# Editing a nanobody against Clostridium MinC

The target is the septum formation inhibitor MinC from Clostridium, possibly just one domain of it.

Target sequence: MRRTVRSGQIINYPGNIVIIGDVNAGSEIYADGNIIVLGALKGYAHAGFGGNSKAIVAAFYLQPEILQIANVMTRSPEGSDKPQYPEVARVKGGTIIVEPYLPNKFI

Starting nanobody, numbered sequentially rather than by an antibody scheme: QVQLQESGGGLVQAGGSLRLSCVASGRLSDSYTWVWFRQAPGKERKFVAAIRRGRINYAESVKGRFTISRDNAKNTVHLQMNSLKPEDTAVYYCHSSHLPLFADYWGKGTQVTVSS

The two are predicted to dock like this:
């Protein structure tokens, strides 16, 4: 998908989705599989609809209001600074963890 | 606060059928995600089926045998289980969630036992 997802828009996709653009606050993305945003993810995102706890959510700037992977939900702290690098969210140990995803520039 | 209550479990012979129900104590819109999970003794809780706004997913092990459905008027989700196998023996849990509301509800579970 090559467009900005505007506030109030809801996207439902039966698979993995790659968004080339931003997902603005107040928008909602639901996918059966992974959600990859080549841009800022600021809205609501639910990956792994139907219990795929191996699904991931990744963005250049991962700033969701609320993030859900399978049946596990988490909320971003209010007032969080803008991420300085791409991040990947996944379920580990029954909770959502967020880790940096940075290309190795020294290889 | 919404409470979920499962019913319809029991003992059944292999090849038989059961119909599980999960009733919410308050109205949940069709934008809620409903999921059936099951947990066999000593094993991890596993996904069975999900429904949201008519979109349905099944675990591969139950496709063609189980059917999830929703009755919005009665705030109820059903799981019709046909061609039951001993491997289907588990406690079945109902789960409902709503992402924008940060809402997450679990039932207490209902036992399903399939004898050979």
């Amino acid at each position: 998908m090559r467009r900005t997802v505007r506030s109030g828009q809801i996207i439902n996709y039966p698979g993995n989705i790659v968004i080339i653009g931003d997902v603005n606050a107040g928008s909602e993305i639901y996918a059966d599989g992974n959600i990859i945003v080549l841009g800022a993810l600021k809205g609501y995102a639910h990956a792994g609809f139907g219990g795929n706890s191996k699904a991931i959510v990744a963005a250049f700037y991962l700033q969701p209001e609320i993030l859900q992977i399978a049946n596990v939900m988490t909320r971003s702290p209010e007032g969080s600074d803008k991420p300085q690098y791409p991040e990947v969210a996944r379920v580990k140990g029954g909770t959502i963890i967020v880790e940096p995803y940075l290309p190795n520039k020294f290889i | 606060q919404v409470q979920l209550q499962e019913s319809g479990g029991g003992l059944v012979q292999a090849g038989g059928s059961l119909r599980l129900s999960c009733v919410a104590s308050g109205r949940l819109s069709d934008s809620y995600t409903w999921v059936w999970f099951r947990q066999a003794p000593g094993k991890e809780r596993k996904f069975v089926a999900a429904i949201r706004r008519g979109r349905i997913n099944y675990a591969e092990s139950v496709k063609g045998r189980f059917t999830i459905s929703r009755d919005n008027a009665k705030n109820t989700v059903h799981l019709q289980m046909n061609s039951l196998k001993p491997e289907d023996t588990a406690v079945y849990y109902c789960h409902s969630s709503h992402l924008p509301l940060f809402a997450d509800y679990w039932g207490k579970g209902t036992q399903v036992t399939v004898s050979s």

All structures and outcomes here are computed, not measured, with each effect judged by comparing predicted interfaces.

## R55→Y

In the nanobody's CDR2, R55 forms a salt bridge with the target's D32 and rests against its F49. Putting tyrosine there gives a predicted loss, and the starting design remains the baseline.

The mutant has no reliable placement on MinC. Tyrosine lacks arginine's positive charge, and giving up the salt bridge with nothing else changed may be the cost.

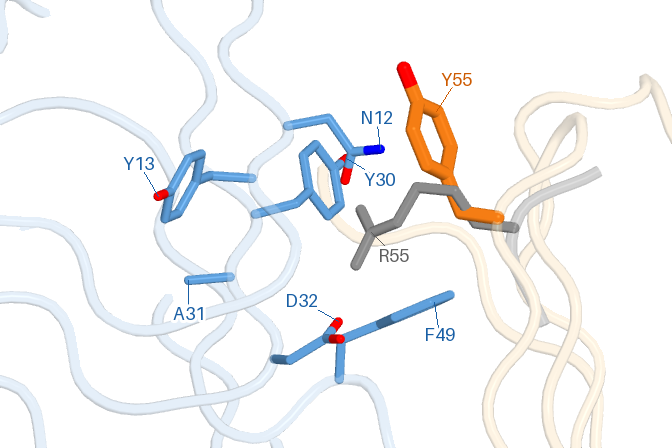
R55→Y near the target's N12, Y30, D32 and F49, with the old side chain in gray, the new one in orange and target residues in blue. In every panel, a dashed line is a polar contact in that particular model; the description keeps to bonds found in a majority of the models.

## P100→S

P100, in CDR3, lies against the target's E28 and Y44. The serine mutant is expected to be a stronger binder and becomes the baseline.

S100 keeps only the Y44 contact, and the neighboring L99 loses touch with the target's M73, so contacts don't explain the gain. Perhaps the loop settles better without proline's ring restricting its backbone.

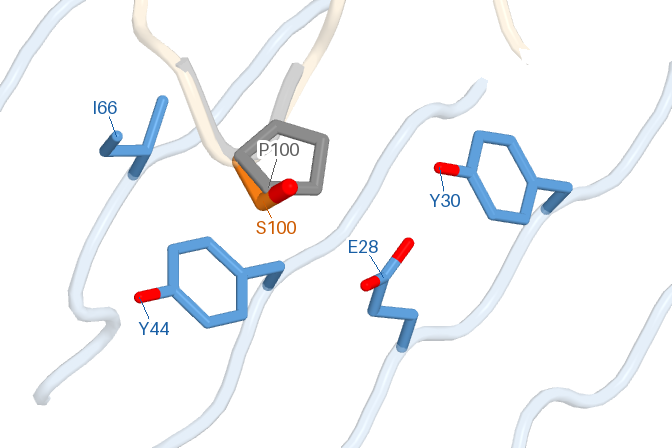
P100→S beside the target's E28, Y30, Y44 and I66.

## L99→G

L99 of CDR3 nestles among the target's Y30, Y44, A45, H46 and I66. Cutting it back to glycine brings a large predicted loss, so leucine stays.

No convincing complex emerges. Leucine seems to fit this largely hydrophobic patch closely, whereas glycine would leave it uncovered and loosen the loop.

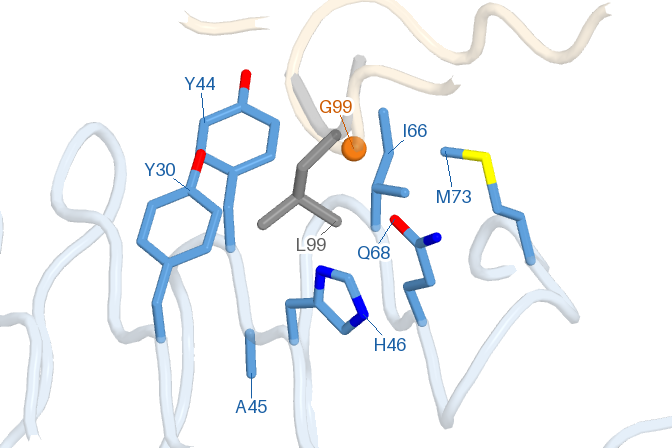
L99→G laid onto the earlier design's pose, among target residues including Y30, Y44, H46 and I66.

## R53→L

The binder's R53 sits in CDR2 and has no consistent contact with MinC. Leucine here is a predicted gain, and it joins S100 in the baseline.

L53 makes no lasting contact either. Any benefit is presumably indirect, through the shape or charge of the loop.

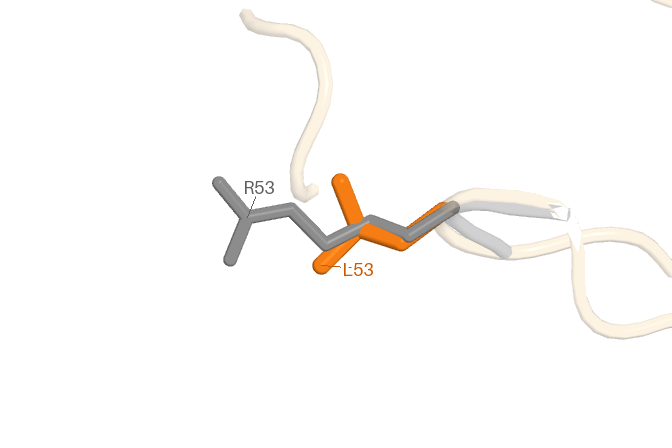
R53→L, with no target residue close enough to draw.

## A50→S/R55→L

Both of these CDR2 residues touch the target's F49, and R55 also pairs with its D32. With serine and leucine in their places, the mutant is expected to be a much weaker binder, and neither edit is kept.

Its position on MinC is uncertain. Serine brings a polar hydroxyl up to an aromatic ring, while leucine cannot form the salt bridge. Either change could contribute.

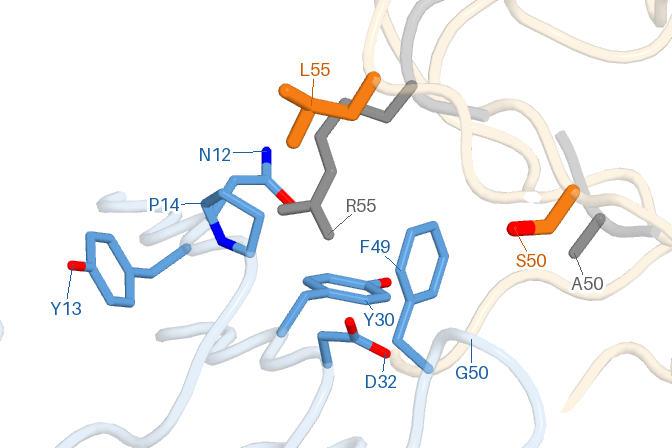
A50→S/R55→L near the target's N12, Y30, D32 and F49.

## F102→M

F102 in CDR3 covers the target's I66, M73, T74 and R75. Methionine produces a large predicted loss, leaving the baseline as it is.

The prediction no longer settles on a binding mode. Methionine is hydrophobic too, but its flexible chain is probably a poor substitute for a broad, rigid ring on this surface.

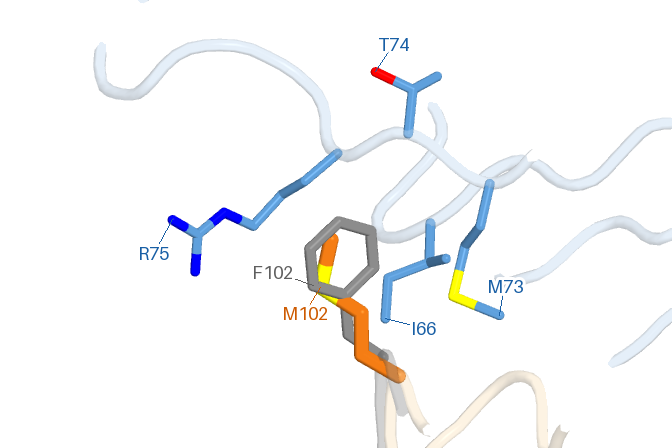
F102→M against the target's I66, M73, T74 and R75.

## S100→A/A103→W

Within CDR3, S100 contacts the target's Y44, while A103 only grazes its M73. Changing them to alanine and tryptophan leads to a large predicted loss, and both edits are dropped.

The mutant cannot be placed with confidence. One edit removes a hydroxyl and the other adds a very bulky ring at the edge of the interface, and their effects can't be separated.

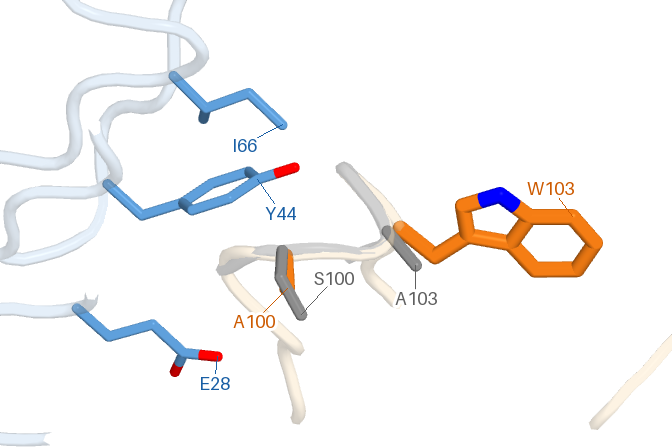
S100→A/A103→W, shown with the target's E28, Y44 and I66.

## A103→Y

This mutant changes only the binder's A103, which brushes the target's M73. With tyrosine it is expected to be a weaker binder, so alanine remains.

Y103 still hardly reaches M73. The ring adds no useful contact, and its bulk may disturb the way CDR3 sits.

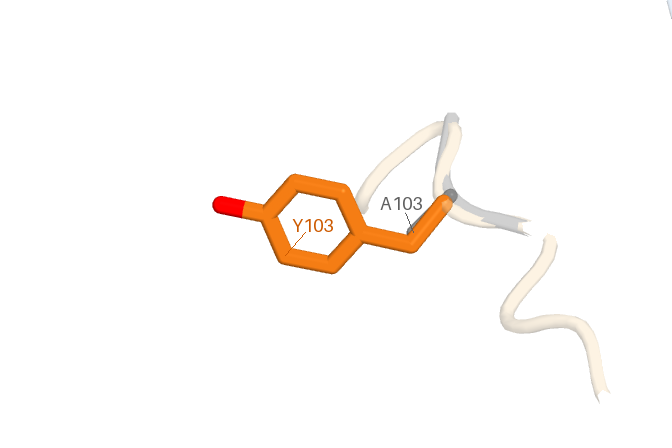
A103→Y, with no target residue near enough to show.

## N57→V/D104→Y

N57 in CDR2 hydrogen-bonds to the target's D32 and lies against its F49 and G50. D104 in CDR3 has only a glancing contact with the target's M73. Valine and tyrosine together give a large predicted loss, and the baseline holds.

There is no dependable model of this complex. Valine cannot supply asparagine's side-chain hydrogen bond, which is a plausible cause, but replacing a charged residue with a ring at 104 may also matter.

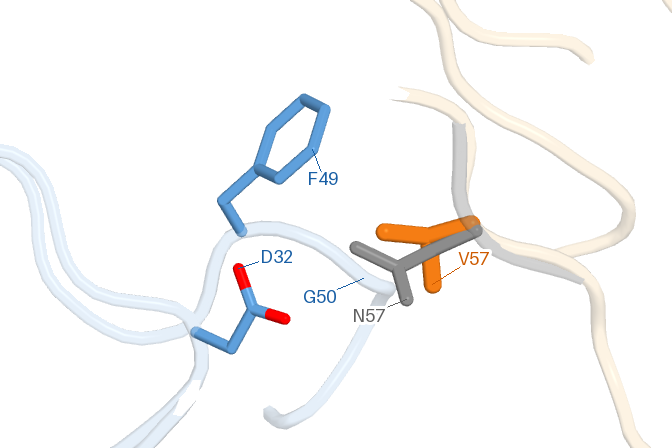
N57→V laid onto the earlier design's pose, beside the target's D32, F49 and G50.

## G54→D

G54 is a CDR2 residue with no stable hold on the target. Aspartate leaves predicted binding essentially unchanged, and the baseline keeps its glycine.

D54 also stays clear of MinC, which is probably why the added side chain and charge matter so little.

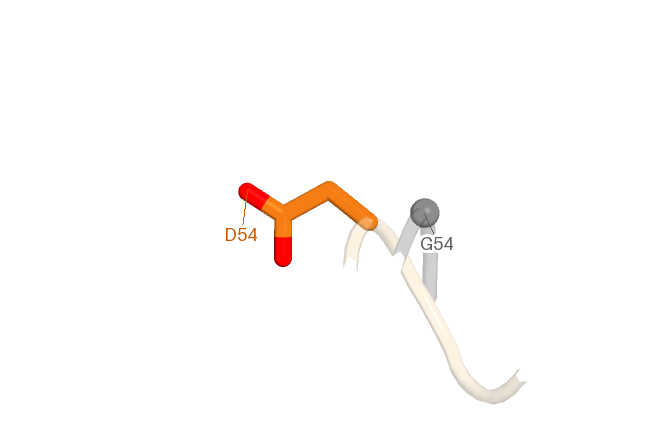
G54→D, with no target residue within drawing range.

## R52→V

In the current baseline, R52 of CDR2 hydrogen-bonds to the target's N12 and Y30 and leans on its Y30 and F49. The valine mutant is expected to be a far weaker binder and is set aside.

It finds no clear docking position. Arginine can lay its long chain along aromatic rings while donating hydrogen bonds from its tip, and valine likely lacks both the reach and the polarity needed here.

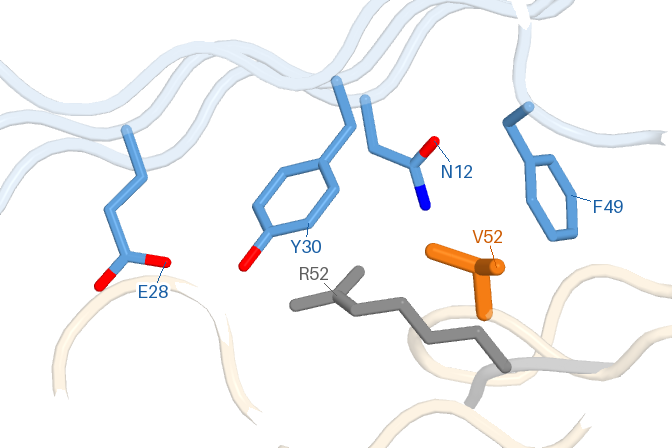
R52→V near the target's N12, E28, Y30 and F49.

## N57→Y/L99→F

Here aromatic rings replace N57, the CDR2 residue bonded to the target's D32, and L99, the CDR3 residue seated among its Y30, Y44, A45, H46 and I66. A large predicted loss follows, and neither is carried forward.

How the mutant would sit is unresolved. Tyrosine may disrupt the bond to D32, and phenylalanine may crowd leucine's site, but this pair alone can't assign the blame.

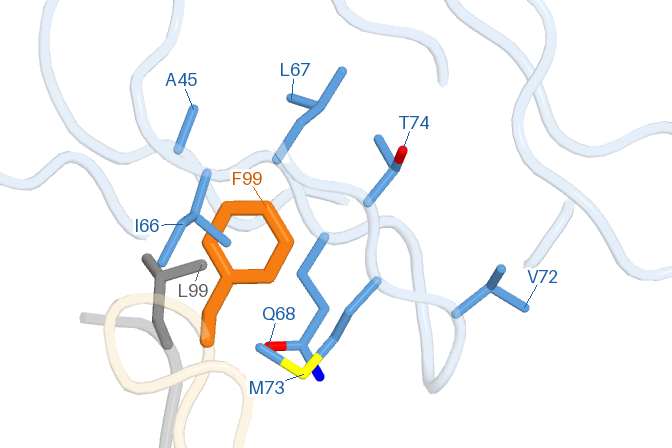
L99→F laid onto the earlier design's pose, near the target's A45, I66, Q68 and M73.

## A103→D

The binder's A103, at the fringe of the target's M73, now becomes a negatively charged aspartate. The result is a predicted loss, so the baseline is unchanged.

D103 makes the same marginal contact, which leaves the loss unexplained. Since tyrosine also fares worse, this part of the loop may simply prefer a small residue.

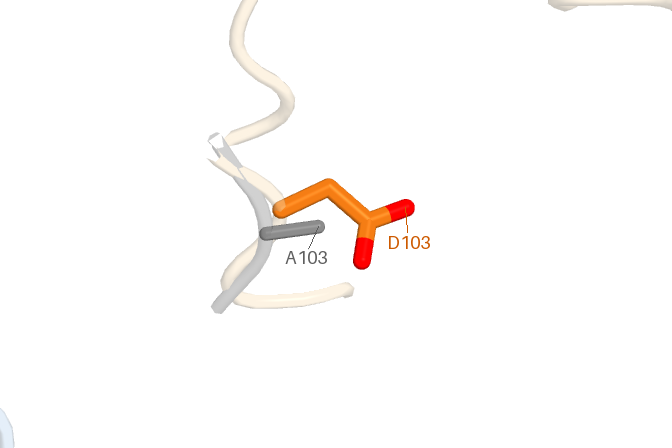
A103→D, with no target residue close enough to appear.

## H95→F

H95, at the start of CDR3, rests against the target's N71. With phenylalanine, the nanobody is expected to be a much weaker binder, and histidine is retained.

F95 still meets N71. The binder's N57 even gains a hydrogen bond to the backbone of the target's F49, and its D104 now lies against the target's M73. These contacts don't account for the loss, though histidine's smaller, polar ring may be a better neighbor for asparagine.

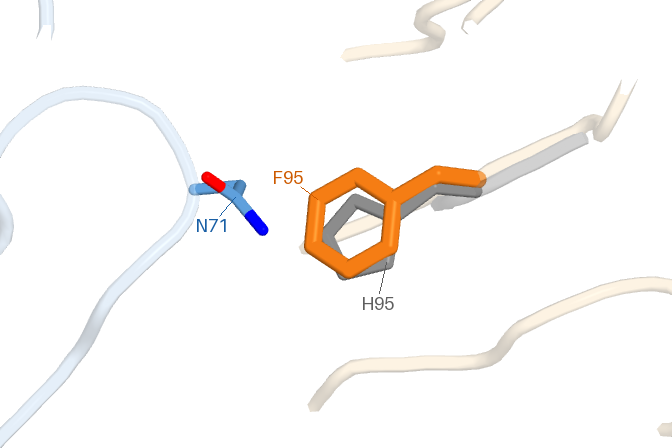
H95→F next to the target's N71.

## R55→Y/S100→K

Tyrosine again replaces R55, the CDR2 residue that pairs with the target's D32 and touches its F49. This time lysine also replaces S100, which contacts the target's Y44 from CDR3. The combination is a predicted gain and becomes the baseline.

Y55 sits against the target's N12 and F49. K100 runs along its Y44 and E28 and forms a salt bridge with E28, while the binder's R52 loses its hydrogen bond to the target's Y30.

The new salt bridge may make up for the one given up at D32. However, lysine is never tested alone, and the earlier loss with R55→Y came before the edits at 53 and 100, so the credit belongs to the pair.

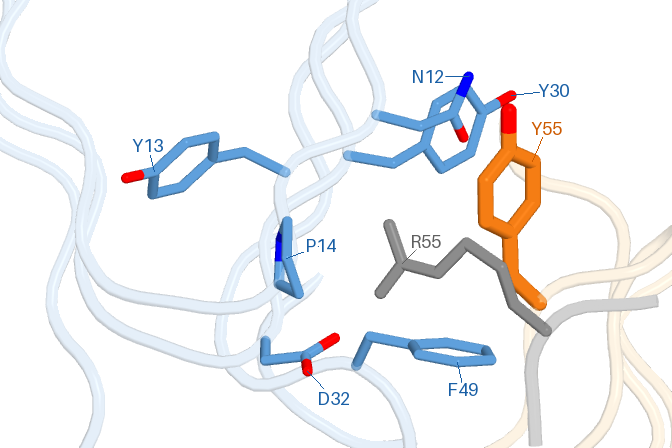
R55→Y near the target's N12, Y30, D32 and F49.

## R52→W/S97→V

R52 in CDR2 now hydrogen-bonds to the target's N12 and contacts its Y30 and F49, while S97 in CDR3 hydrogen-bonds to its Q68. Swapping in tryptophan and valine causes a large predicted loss, and both original residues stay.

The modelled complex is unreliable. Valine has no hydroxyl for Q68, and tryptophan is unlikely to reproduce arginine's reach to N12. Either could be responsible.

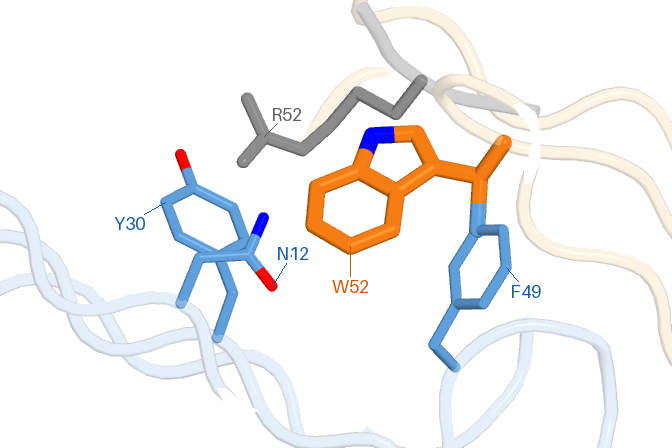
R52→W beside the target's N12, Y30 and F49.

## L99→F

In this baseline, L99 of CDR3 fits against the target's Y30, Y44, A45 and I66. Phenylalanine, now the only edit, is expected to make a far weaker binder and is not adopted.

Again no trustworthy arrangement appears. With both glycine and phenylalanine losing badly, the site seems to select for leucine's size and branched shape. This edit could also have been enough to cause the loss in N57→Y/L99→F.

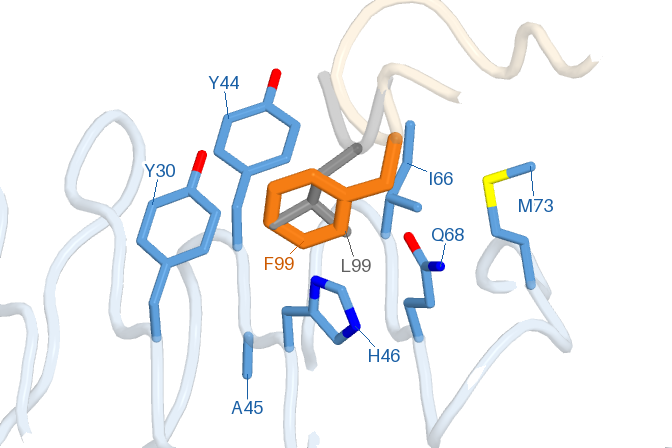
L99→F among target residues including Y30, Y44, A45 and I66.

## F102→A

Alanine removes the ring of F102, the CDR3 residue spanning the target's I66, M73, T74 and R75. The predicted loss is large, and phenylalanine stays.

A102 only skims I66, M73 and R75, and no longer reaches T74. Together with the methionine mutant, this suggests that the patch needs a broad, flat side chain.

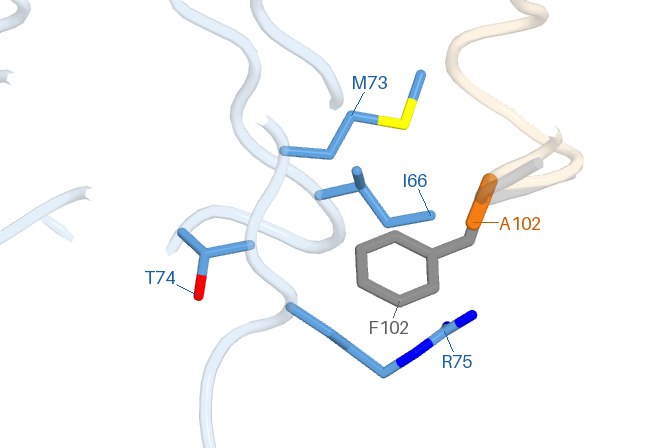
F102→A facing the target's I66, M73, T74 and R75.

## The resulting design

The best design carries R53→L/R55→Y/P100→K, with position 100 having passed through serine. Its interface is confidently predicted, and it is expected to be a much stronger binder than the starting nanobody.

Final sequence: QVQLQESGGGLVQAGGSLRLSCVASGRLSDSYTWVWFRQAPGKERKFVAAIRLGYINYAESVKGRFTISRDNAKNTVHLQMNSLKPEDTAVYYCHSSHLKLFADYWGKGTQVTVSS

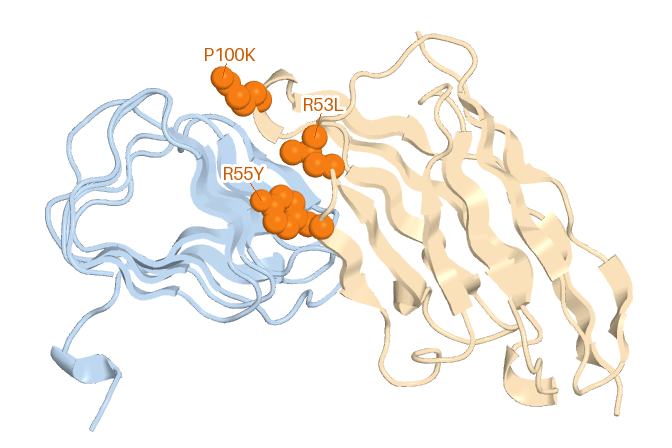
The whole final complex, with MinC in pale blue, the nanobody in pale orange and the side chains that differ from the start as orange spheres.

## What MinC wants from a binder

The predictions favor two closely fitted hydrophobic anchors in CDR3: leucine at 99 for the target's Y30, Y44, A45 and I66, and phenylalanine at 102 for its I66, M73, T74 and R75. They also favor histidine at 95 beside the target's N71.

On the other side of the interface, the binder's T33, A50, R52, Y55 and N57 gather around the target's F49. Position 52 appears to need a long hydrogen-bond donor that can reach the target's N12. The small polar residues N57 and S97 bond to the target's D32 and Q68 and look worth keeping, although they are only changed alongside other edits. Framework residues F37 and F47 meet the target's N71 and G50–G51, respectively, but are untested.

The predicted gains come from leucine at 53, away from the target, from replacing proline at 100, and from combining tyrosine at 55 with a lysine at 100 that reaches the target's E28. The predictions argue against resizing or reshaping either anchor, shortening R52, putting phenylalanine at 95, adding bulk or negative charge at 103, and giving up the salt bridge at 55 without a compensating change.